# Editing a minibinder against Peptidase P60

The target is Peptidase P60 from Archaea, possibly a single domain of it.

Target sequence: MIRREEIVREAREWIGTPYRHQGRVKGVGCDCAGLIIGIAHSLGISTFDYRHYSRQPDASVLLSLCDEYLDRVDSLDAALPGDVLIFLIRRQPIHMGILTEKGTVIHVWPSVGKVVEHILDEKWRRRIYRVYRYKEVI

Starting binder sequence: QKLSLRERLEKALKKAGLDSNSDLFDIHRVARKLFGDEADIIAGYEDKGDAFLYVAAKNENGEKESLTYKINQ

Computed backbone of the complex, before any changes:
Amino acid sequence: MIRREEIVREAREWIGTPYRHQGRVKGVGCDCAGLIIGIAHSLGISTFDYRHYSRQPDASVLLSLCDEYLDRVDSLDAALPGDVLIFLIRRQPIHMGILTEKGTVIHVWPSVGKVVEHILDEKWRRRIYRVYRYKEVI
Amino acid sequence: QKLSLRERLEKALKKAGLDSNSDLFDIHRVARKLFGDEADIIAGYEDKGDAFLYVAAKNENGEKESLTYKINQ
């Protein structure tokens, strides 16, 4: 069983990791999926990995994998620190990050070029499409 | 001559009594008002806790421009 604080603490250790398509290595490189997968690997939550995607990911494949390997949270209001937020980018649910106890999100944005802790302003909150949770979290 | 995104932001901050030593949330509020809802703004913290604000928006020539504004806490 993994505590929510452990997920957030781990995610913060990824801050500064450069953007790299399909990267999975803290401090070396990750993309948005790589951050979510890499955190799970570091904490021993899962050994799952999936690499059959392009730089323009398929939203249906992404959501199917989330549905299989994470637990869906019923509403945005039920989101808790350590949860995985799915964001709409140009109306496609293709981006993800980790919600923190401060109401920020830890994510990697390609044009920023590295993992950062991002304030969830009103515009970004409106982009939240779905919430997922790592399995075996308390 | 037309101002860059950085020059526009610095001018707006000065008008609001703010600068790069000001609070991240105050700087973010000014930037959102200045650049509008169409702009991509990412405000937060990078490695070692350093604060920043990233803006991607169209400049006064209608061309895409980006800015990373460092914030001294």

All structures here are computed, and every change in binding is a model's prediction about the interface rather than a measurement.

## A43→G

A43, in the binder's first strand, makes a backbone hydrogen bond with the backbone of target I119. Carrying A43→G, the binder is predicted to bind worse than the starting design, which remains the current lead. The bond survives, but salt bridges from binder D37 to target R126 and binder D40 to target K123 disappear. Glycine's flexibility may loosen the strand.

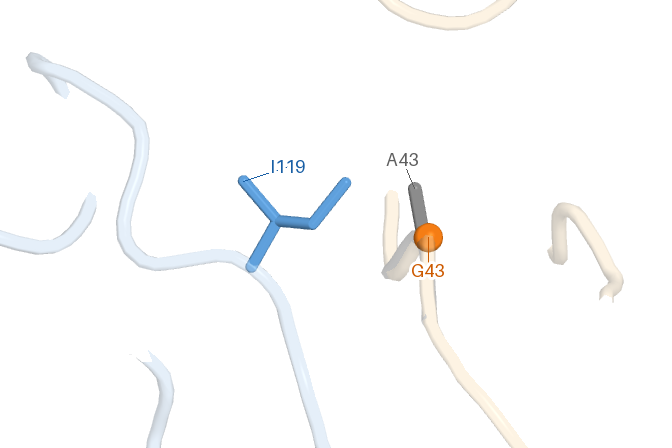
A43→G beside target I119, with the old side chain gray, the new one orange and target residues blue. Throughout, dashed lines are the polar contacts of just the one model drawn; the text follows the consensus of the predictions, so the two can differ.

## L24→I

L24, in the binder's second helix, rests against target I119. Predicted binding after L24→I is better than that of the current lead, so the edit is kept. Isoleucine holds the same contact, and binder Y45 now meets I119 too. The differently branched side chain probably allows a snugger hydrophobic fit.

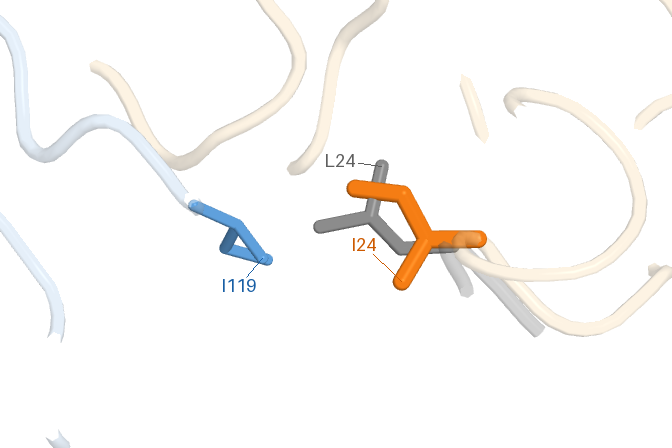
L24→I with target I119.

## G49→N

G49, in the binder's second strand, has no consistent contact with the target. G49→N gives a much worse binder in the prediction, and the model cannot place it reliably. Contacts offer no explanation, though the binder's fold may need a backbone geometry here that suits glycine best.

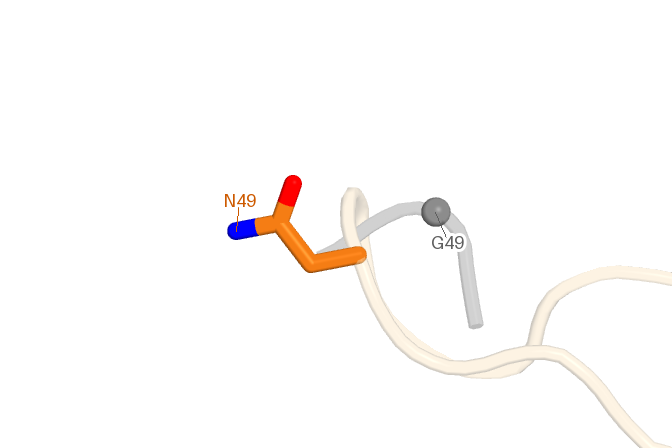
G49→N, with no target residue near enough to draw.

## R32→Y

R32, in the second helix, forms a salt bridge with target D121 but also lies near the like-charged target K123. Following R32→Y, the modelled complex shows impaired binding relative to the current lead. The tyrosine finds no lasting partner. With these neighbours, losing the salt bridge apparently costs more than relieving the repulsion saves.

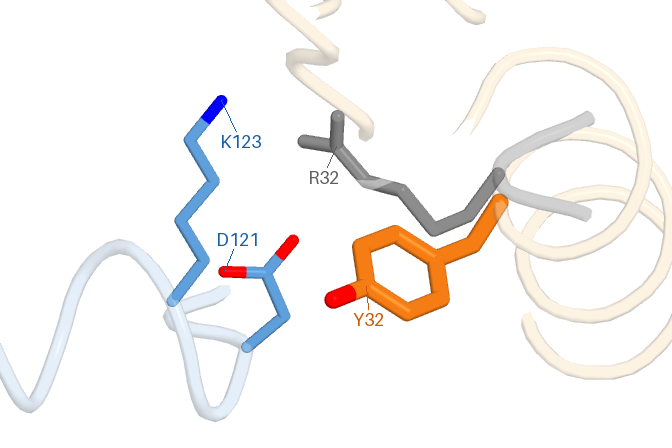
R32→Y with target D121 and K123.

## I42→T

I42, in the first strand, nestles against target W109, H118 and W124. The I42→T variant's predicted affinity sinks far below that of the current lead, and its position on the target becomes uncertain. Threonine keeps the branching but is smaller and polar, so it probably covers this largely aromatic pocket poorly.

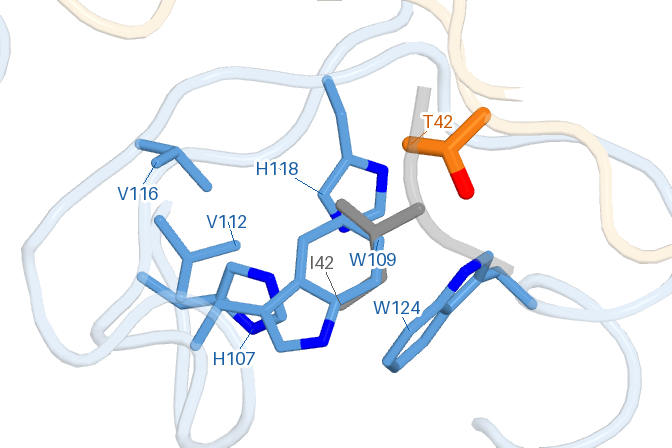
I42→T among target H107, W109, V112, V116, H118 and W124.

## H28→D/R32→Y/D47→E

In the second helix, H28 touches and hydrogen-bonds to target D121, and R32 pairs with that same aspartate. In the first strand, D47 lies against target G16 and forms a salt bridge with target K114. Carrying H28→D/R32→Y/D47→E, the binder is expected to bind better than the current lead, and all three edits join L24→I.

D28 contacts target I119 and D121, despite sharing the latter's charge. Y32 now leans on target K123 and hydrogen-bonds to target W124, while the longer E47 keeps its predecessor's contacts and also lies along K114. Binder I42 gains target V112, and binder A43 replaces Y45 against I119. No single edit can take the credit, but since R32→Y alone was unfavorable, its effect may depend on its neighbours.

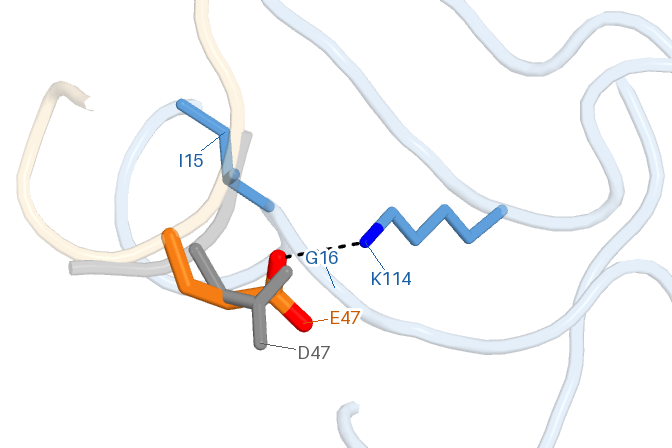
D47→E with target I15, G16 and K114.

## I41→T

I41, in the first strand, only grazes target H118 and W124. Computed binding after I41→T is far worse than that of the current lead. The binder shifts, leaving T41 brushing target P110, while binder D28 loses its packing against target D121 and binder I42 loses target V112. The isoleucine may matter mainly by supporting the strand within the binder.

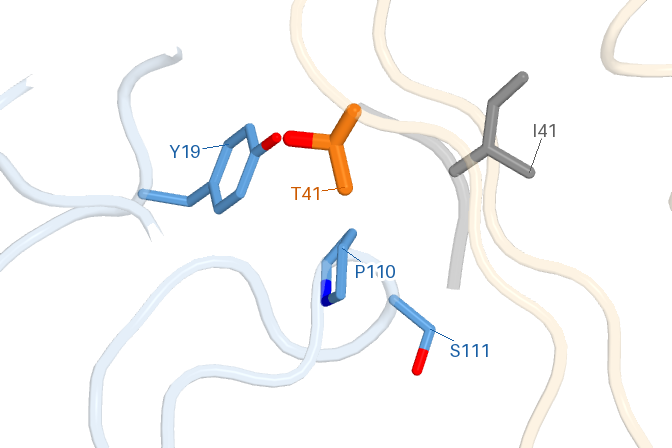
I41→T with target Y19, P110 and S111, the old binder superimposed on the new pose.

## I42→L

In the current lead, I42 sits among target W109, V112, H118 and W124. I42→L yields a much worse binder by prediction. Leucine touches the same residues, and the only loss is binder E47's packing against target K114, so contacts hardly explain the size of the drop. Isoleucine's exact shape, or its preference for strands, may be what counts.

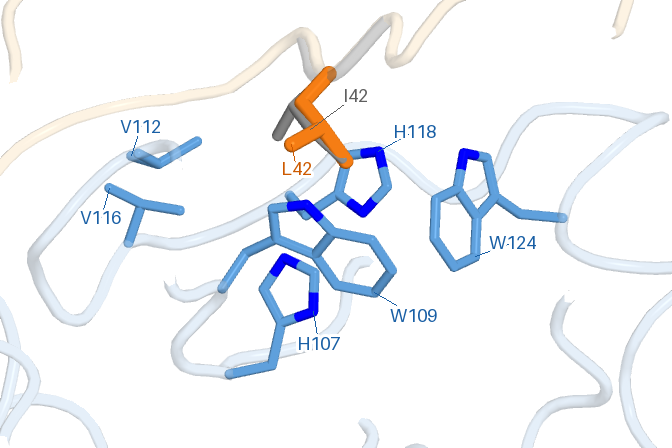
I42→L among target H107, W109, V112, V116, H118 and W124.

## D28→M/I42→F/E47→D

Binder D28 touches target I119 and D121, I42 fills the aromatic pocket, and E47 meets target G16 and K114. Following D28→M/I42→F/E47→D, the complex shows severely impaired binding in the model.

M28 retains only D121, F42 trades target V112 for H107, and D47 keeps the K114 salt bridge while packing against target I15 and G16. Binder A43 loses its packing with I119. New polar links, from binder Y32 to target D121 and binder D40 to target R90 and R127, do not compensate. The bulky ring at 42 is a plausible culprit, but it is not tested alone.

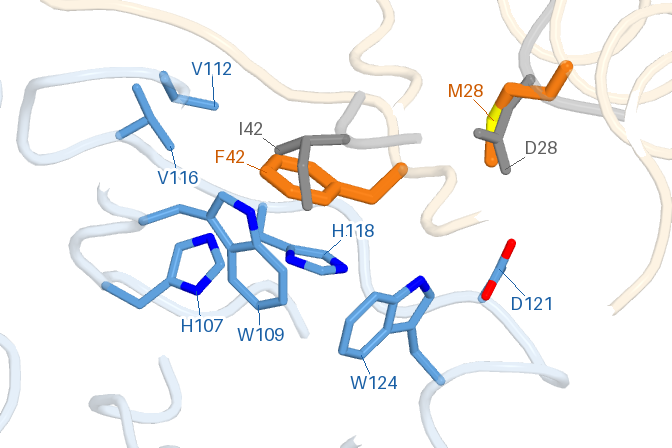
I42→F and D28→M with target residues including W109, H118, D121 and W124.

## Y54→I

Y54, in the second strand, lies across target S111 and V112 and hydrogen-bonds to the serine. The Y54→I variant's affinity is predicted to fall below that of the current lead. Isoleucine keeps only V112, and binder E47's packing moves from target K114 to I15. The shorter, nonpolar side chain probably covers too little of this target loop.

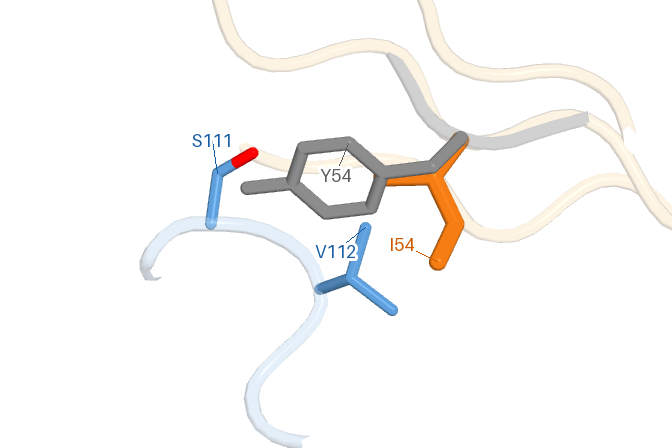
Y54→I with target S111 and V112.

## E46→L

E46, in the first strand, runs alongside target K114 and forms a salt bridge with it. Carrying E46→L, the binder is modelled as binding worse than the current lead. Leucine merely skims target I15, K114 and V116. Binder E47 exchanges its packing against G16 and K114 for I15, and binder Y45 regains target I119. A weak hydrophobic contact seems a poor substitute for the charge pair.

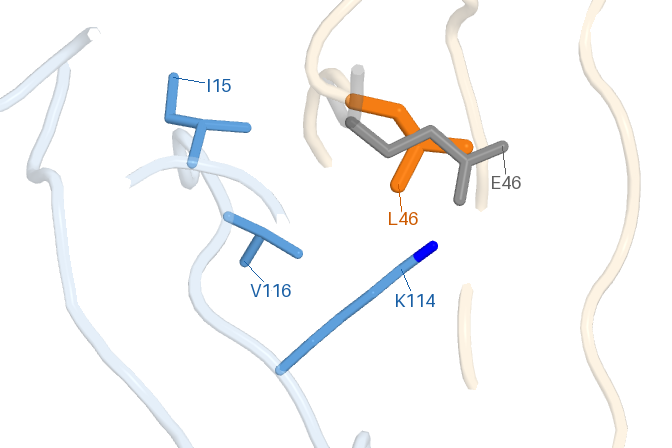
E46→L with target I15, K114 and V116.

## D40→E

In the current lead, D40 of the first strand rests against target W109. Predicted binding after D40→E is better, and this variant becomes the current lead. The glutamate hydrogen-bonds to both target W109 and S111. Its extra methylene probably gives the carboxylate the reach it needs, with no change in charge.

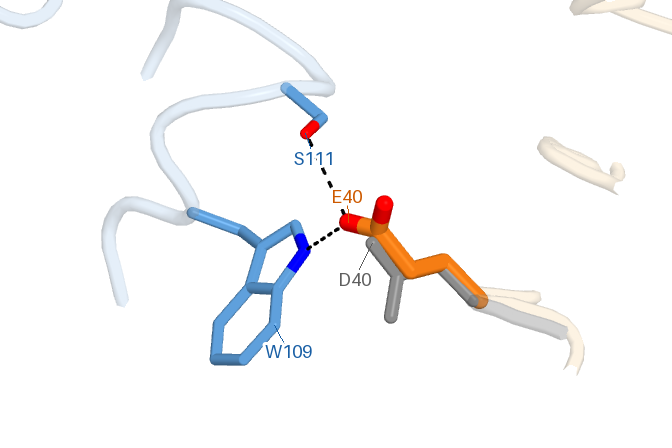
D40→E with target W109 and S111.

## G44→A

G44, in the first strand, makes only glancing contact with target E117, H118 and I119. G44→A produces a far worse binder in the prediction, with no dependable placement on the target. Its neighbours A43 and Y45 both bond to the target backbone, so even a methyl group may crowd this close approach.

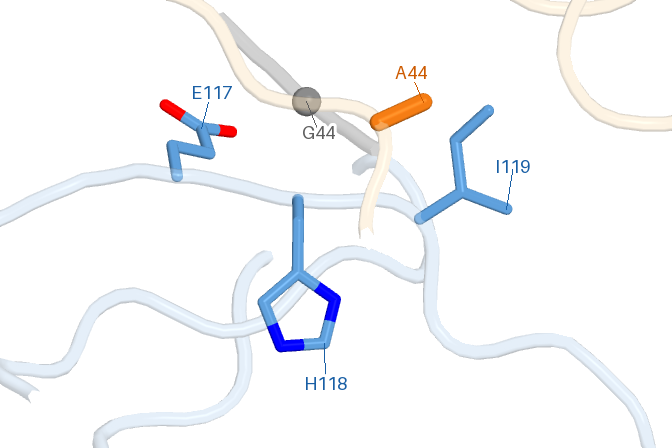
G44→A with target E117, H118 and I119.

## I42→M

Binder I42 still contacts target W109, V112, H118 and W124. Following I42→M, the computed complex shows greatly impaired binding. Methionine reaches target H107 but gives up V112 and W124, and binder E47 loses its packing against target K114. As with leucine, hydrophobicity alone appears insufficient without isoleucine's compact, branched shape.

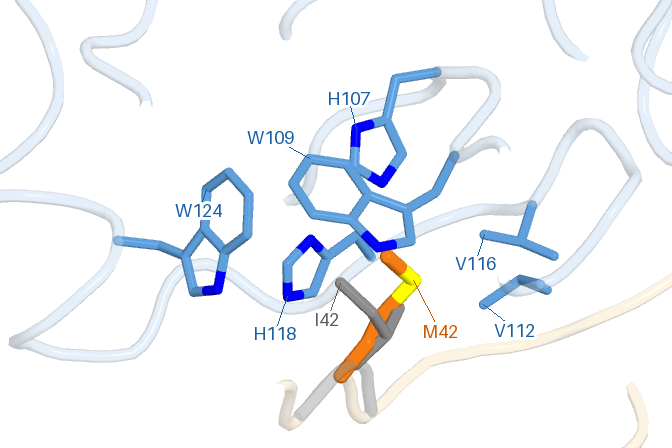
I42→M among target H107, W109, V112, V116, H118 and W124.

## I24→L/D28→H/E40→D

These edits restore three starting residues. Binder I24 touches target I119, D28 touches I119 and D121, and E40 bonds to target W109 and S111. The I24→L/D28→H/E40→D variant's expected affinity drops far below that of the current lead.

L24 hardly reaches I119, D40 pairs with target R127 instead, and binder Y32 leaves target K123. Hydrogen bonds return between binder H28 and target D121, binder A39 and target K123, and binder Y54 and target S111, without rescuing it. The result agrees with the earlier single edits at 24 and 40, but leaves the role of 28 unresolved.

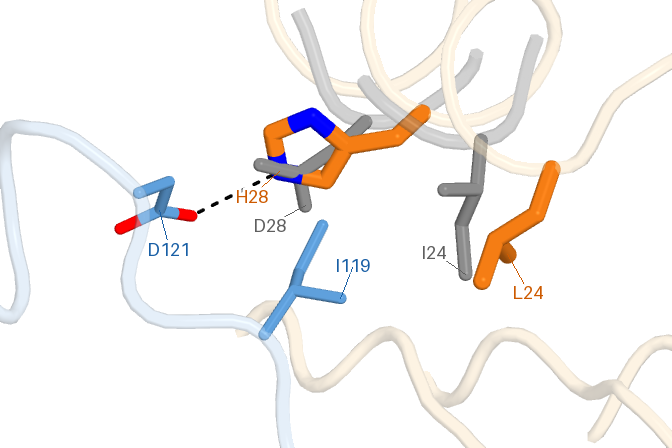
D28→H and I24→L with target I119 and D121.

## F25→Y

F25, in the second helix, presses against target I119. Carrying F25→Y, the binder is predicted to bind about as well as the current lead, which keeps its phenylalanine. Tyrosine makes the same contact, suggesting that the ring does the work and the hydroxyl is simply tolerated.

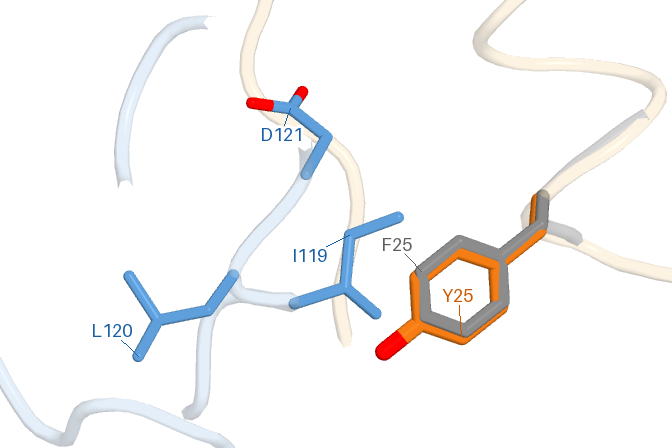
F25→Y with target I119, L120 and D121.

## I42→R/Y45→H/Y54→R

Binder I42 occupies the aromatic pocket, Y45 lies against target E117 and bonds to its backbone, and Y54 covers target S111 and V112. Modelled binding after I42→R/Y45→H/Y54→R is far worse than that of the current lead, and no trustworthy arrangement emerges. A long, charged arginine probably suits the pocket badly, although the three effects cannot be separated.

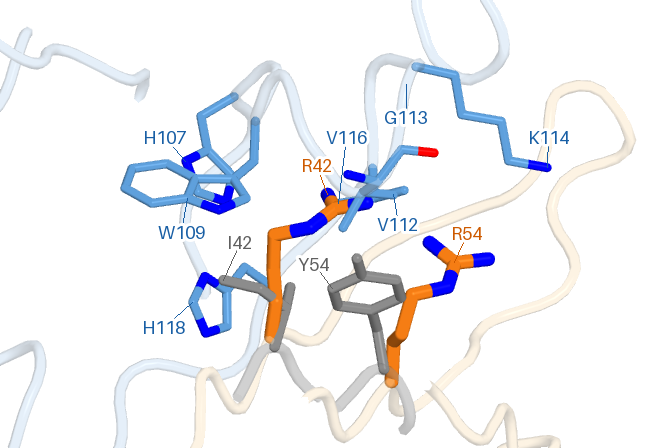
I42→R and Y54→R near target W109, V112, K114 and H118, the variant superimposed on the earlier design's pose.

## E40→Y/I42→S/E47→G

Along the first strand, E40 bonds to target W109 and S111, I42 fills the pocket, and E47 meets target G16 and K114. E40→Y/I42→S/E47→G makes a much worse predicted binder, which the model cannot dock with any certainty. The edits remove two carboxylates and a hydrophobic anchor together, and any of these losses could contribute.

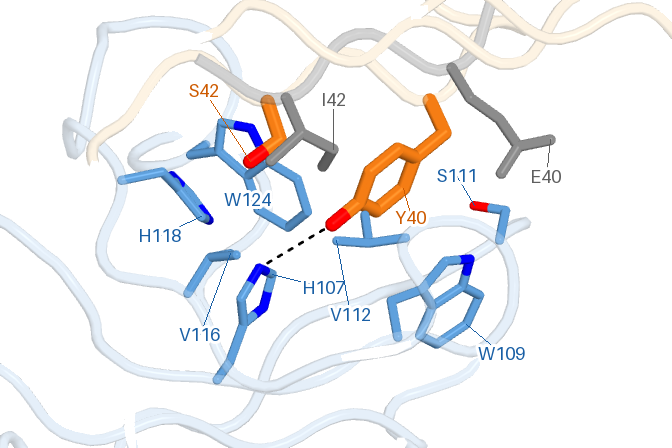
I42→S and E40→Y with target residues including W109, S111, H118 and W124.

## E40→D/D50→Q/Y54→F

Binder E40 bonds to target W109 and S111, and Y54 rests on target S111 and V112. D50, in the second strand, has no persistent target partner. Following E40→D/D50→Q/Y54→F, the complex shows sharply impaired predicted binding, and the binder's placement is unresolved. Shortening E40 probably costs its hydrogen bonds, but the edit beside G49 or the missing tyrosine hydroxyl may also matter.

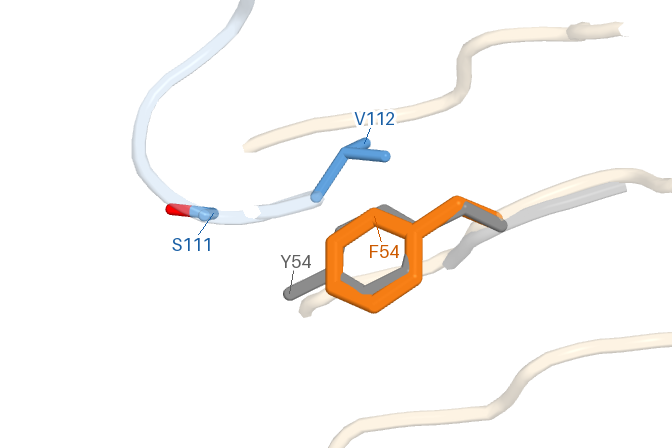
Y54→F with target S111 and V112, the variant superimposed on the earlier design's pose.

## The resulting design

The best design carries L24→I/H28→D/R32→Y/D40→E/D47→E. It is predicted to bind far better than the starting binder, and the model is confident of its interface.

Final binder sequence: QKLSLRERLEKALKKAGLDSNSDIFDIDRVAYKLFGDEAEIIAGYEEKGDAFLYVAAKNENGEKESLTYKINQ

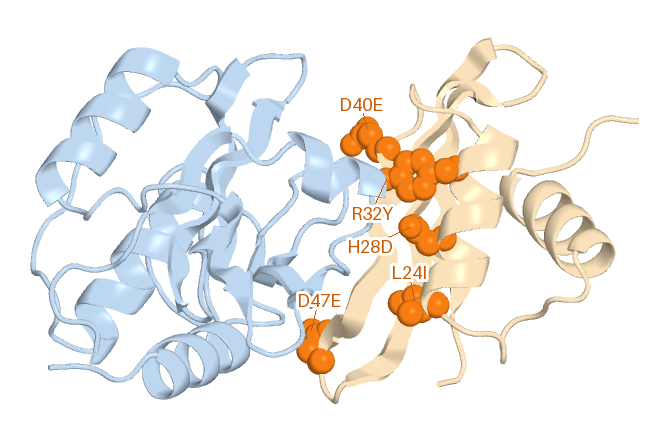
The whole final complex, with the target pale blue, the binder pale orange and the side chains that differ from the start as orange spheres.

## What this target wants from a binder

The predictions favor a binder strand laid closely along target E117 to I119, held by backbone hydrogen bonds from binder A43 and Y45, with glycine between them. Beside it, binder I42 anchors the interface among target W109, V112, H118 and W124. Every variant that replaces this isoleucine fares far worse, even with leucine or methionine.

Around that core, the model prefers hydrophobic cover for target I119, with isoleucine at binder position 24 and an aromatic ring at 25. It also favors a glutamate at 40 to reach target W109 and S111, acidic residues at 46 and 47 facing target K114, and tyrosine at 54 over target S111 and V112. Binder F52 against target V116 and D37 bonding to target K123 also belong to the interface, but are untested. D28, Y32 and E47 are supported only as a set.

The predictions argue against glycine at 43, a nonpolar residue at 46, and trading close packing for extra salt bridges or hydrogen bonds elsewhere. They also caution against treating binder I41, G44 and G49 as free positions: these touch the target little or not at all, yet a single edit at each causes a large loss in predicted binding.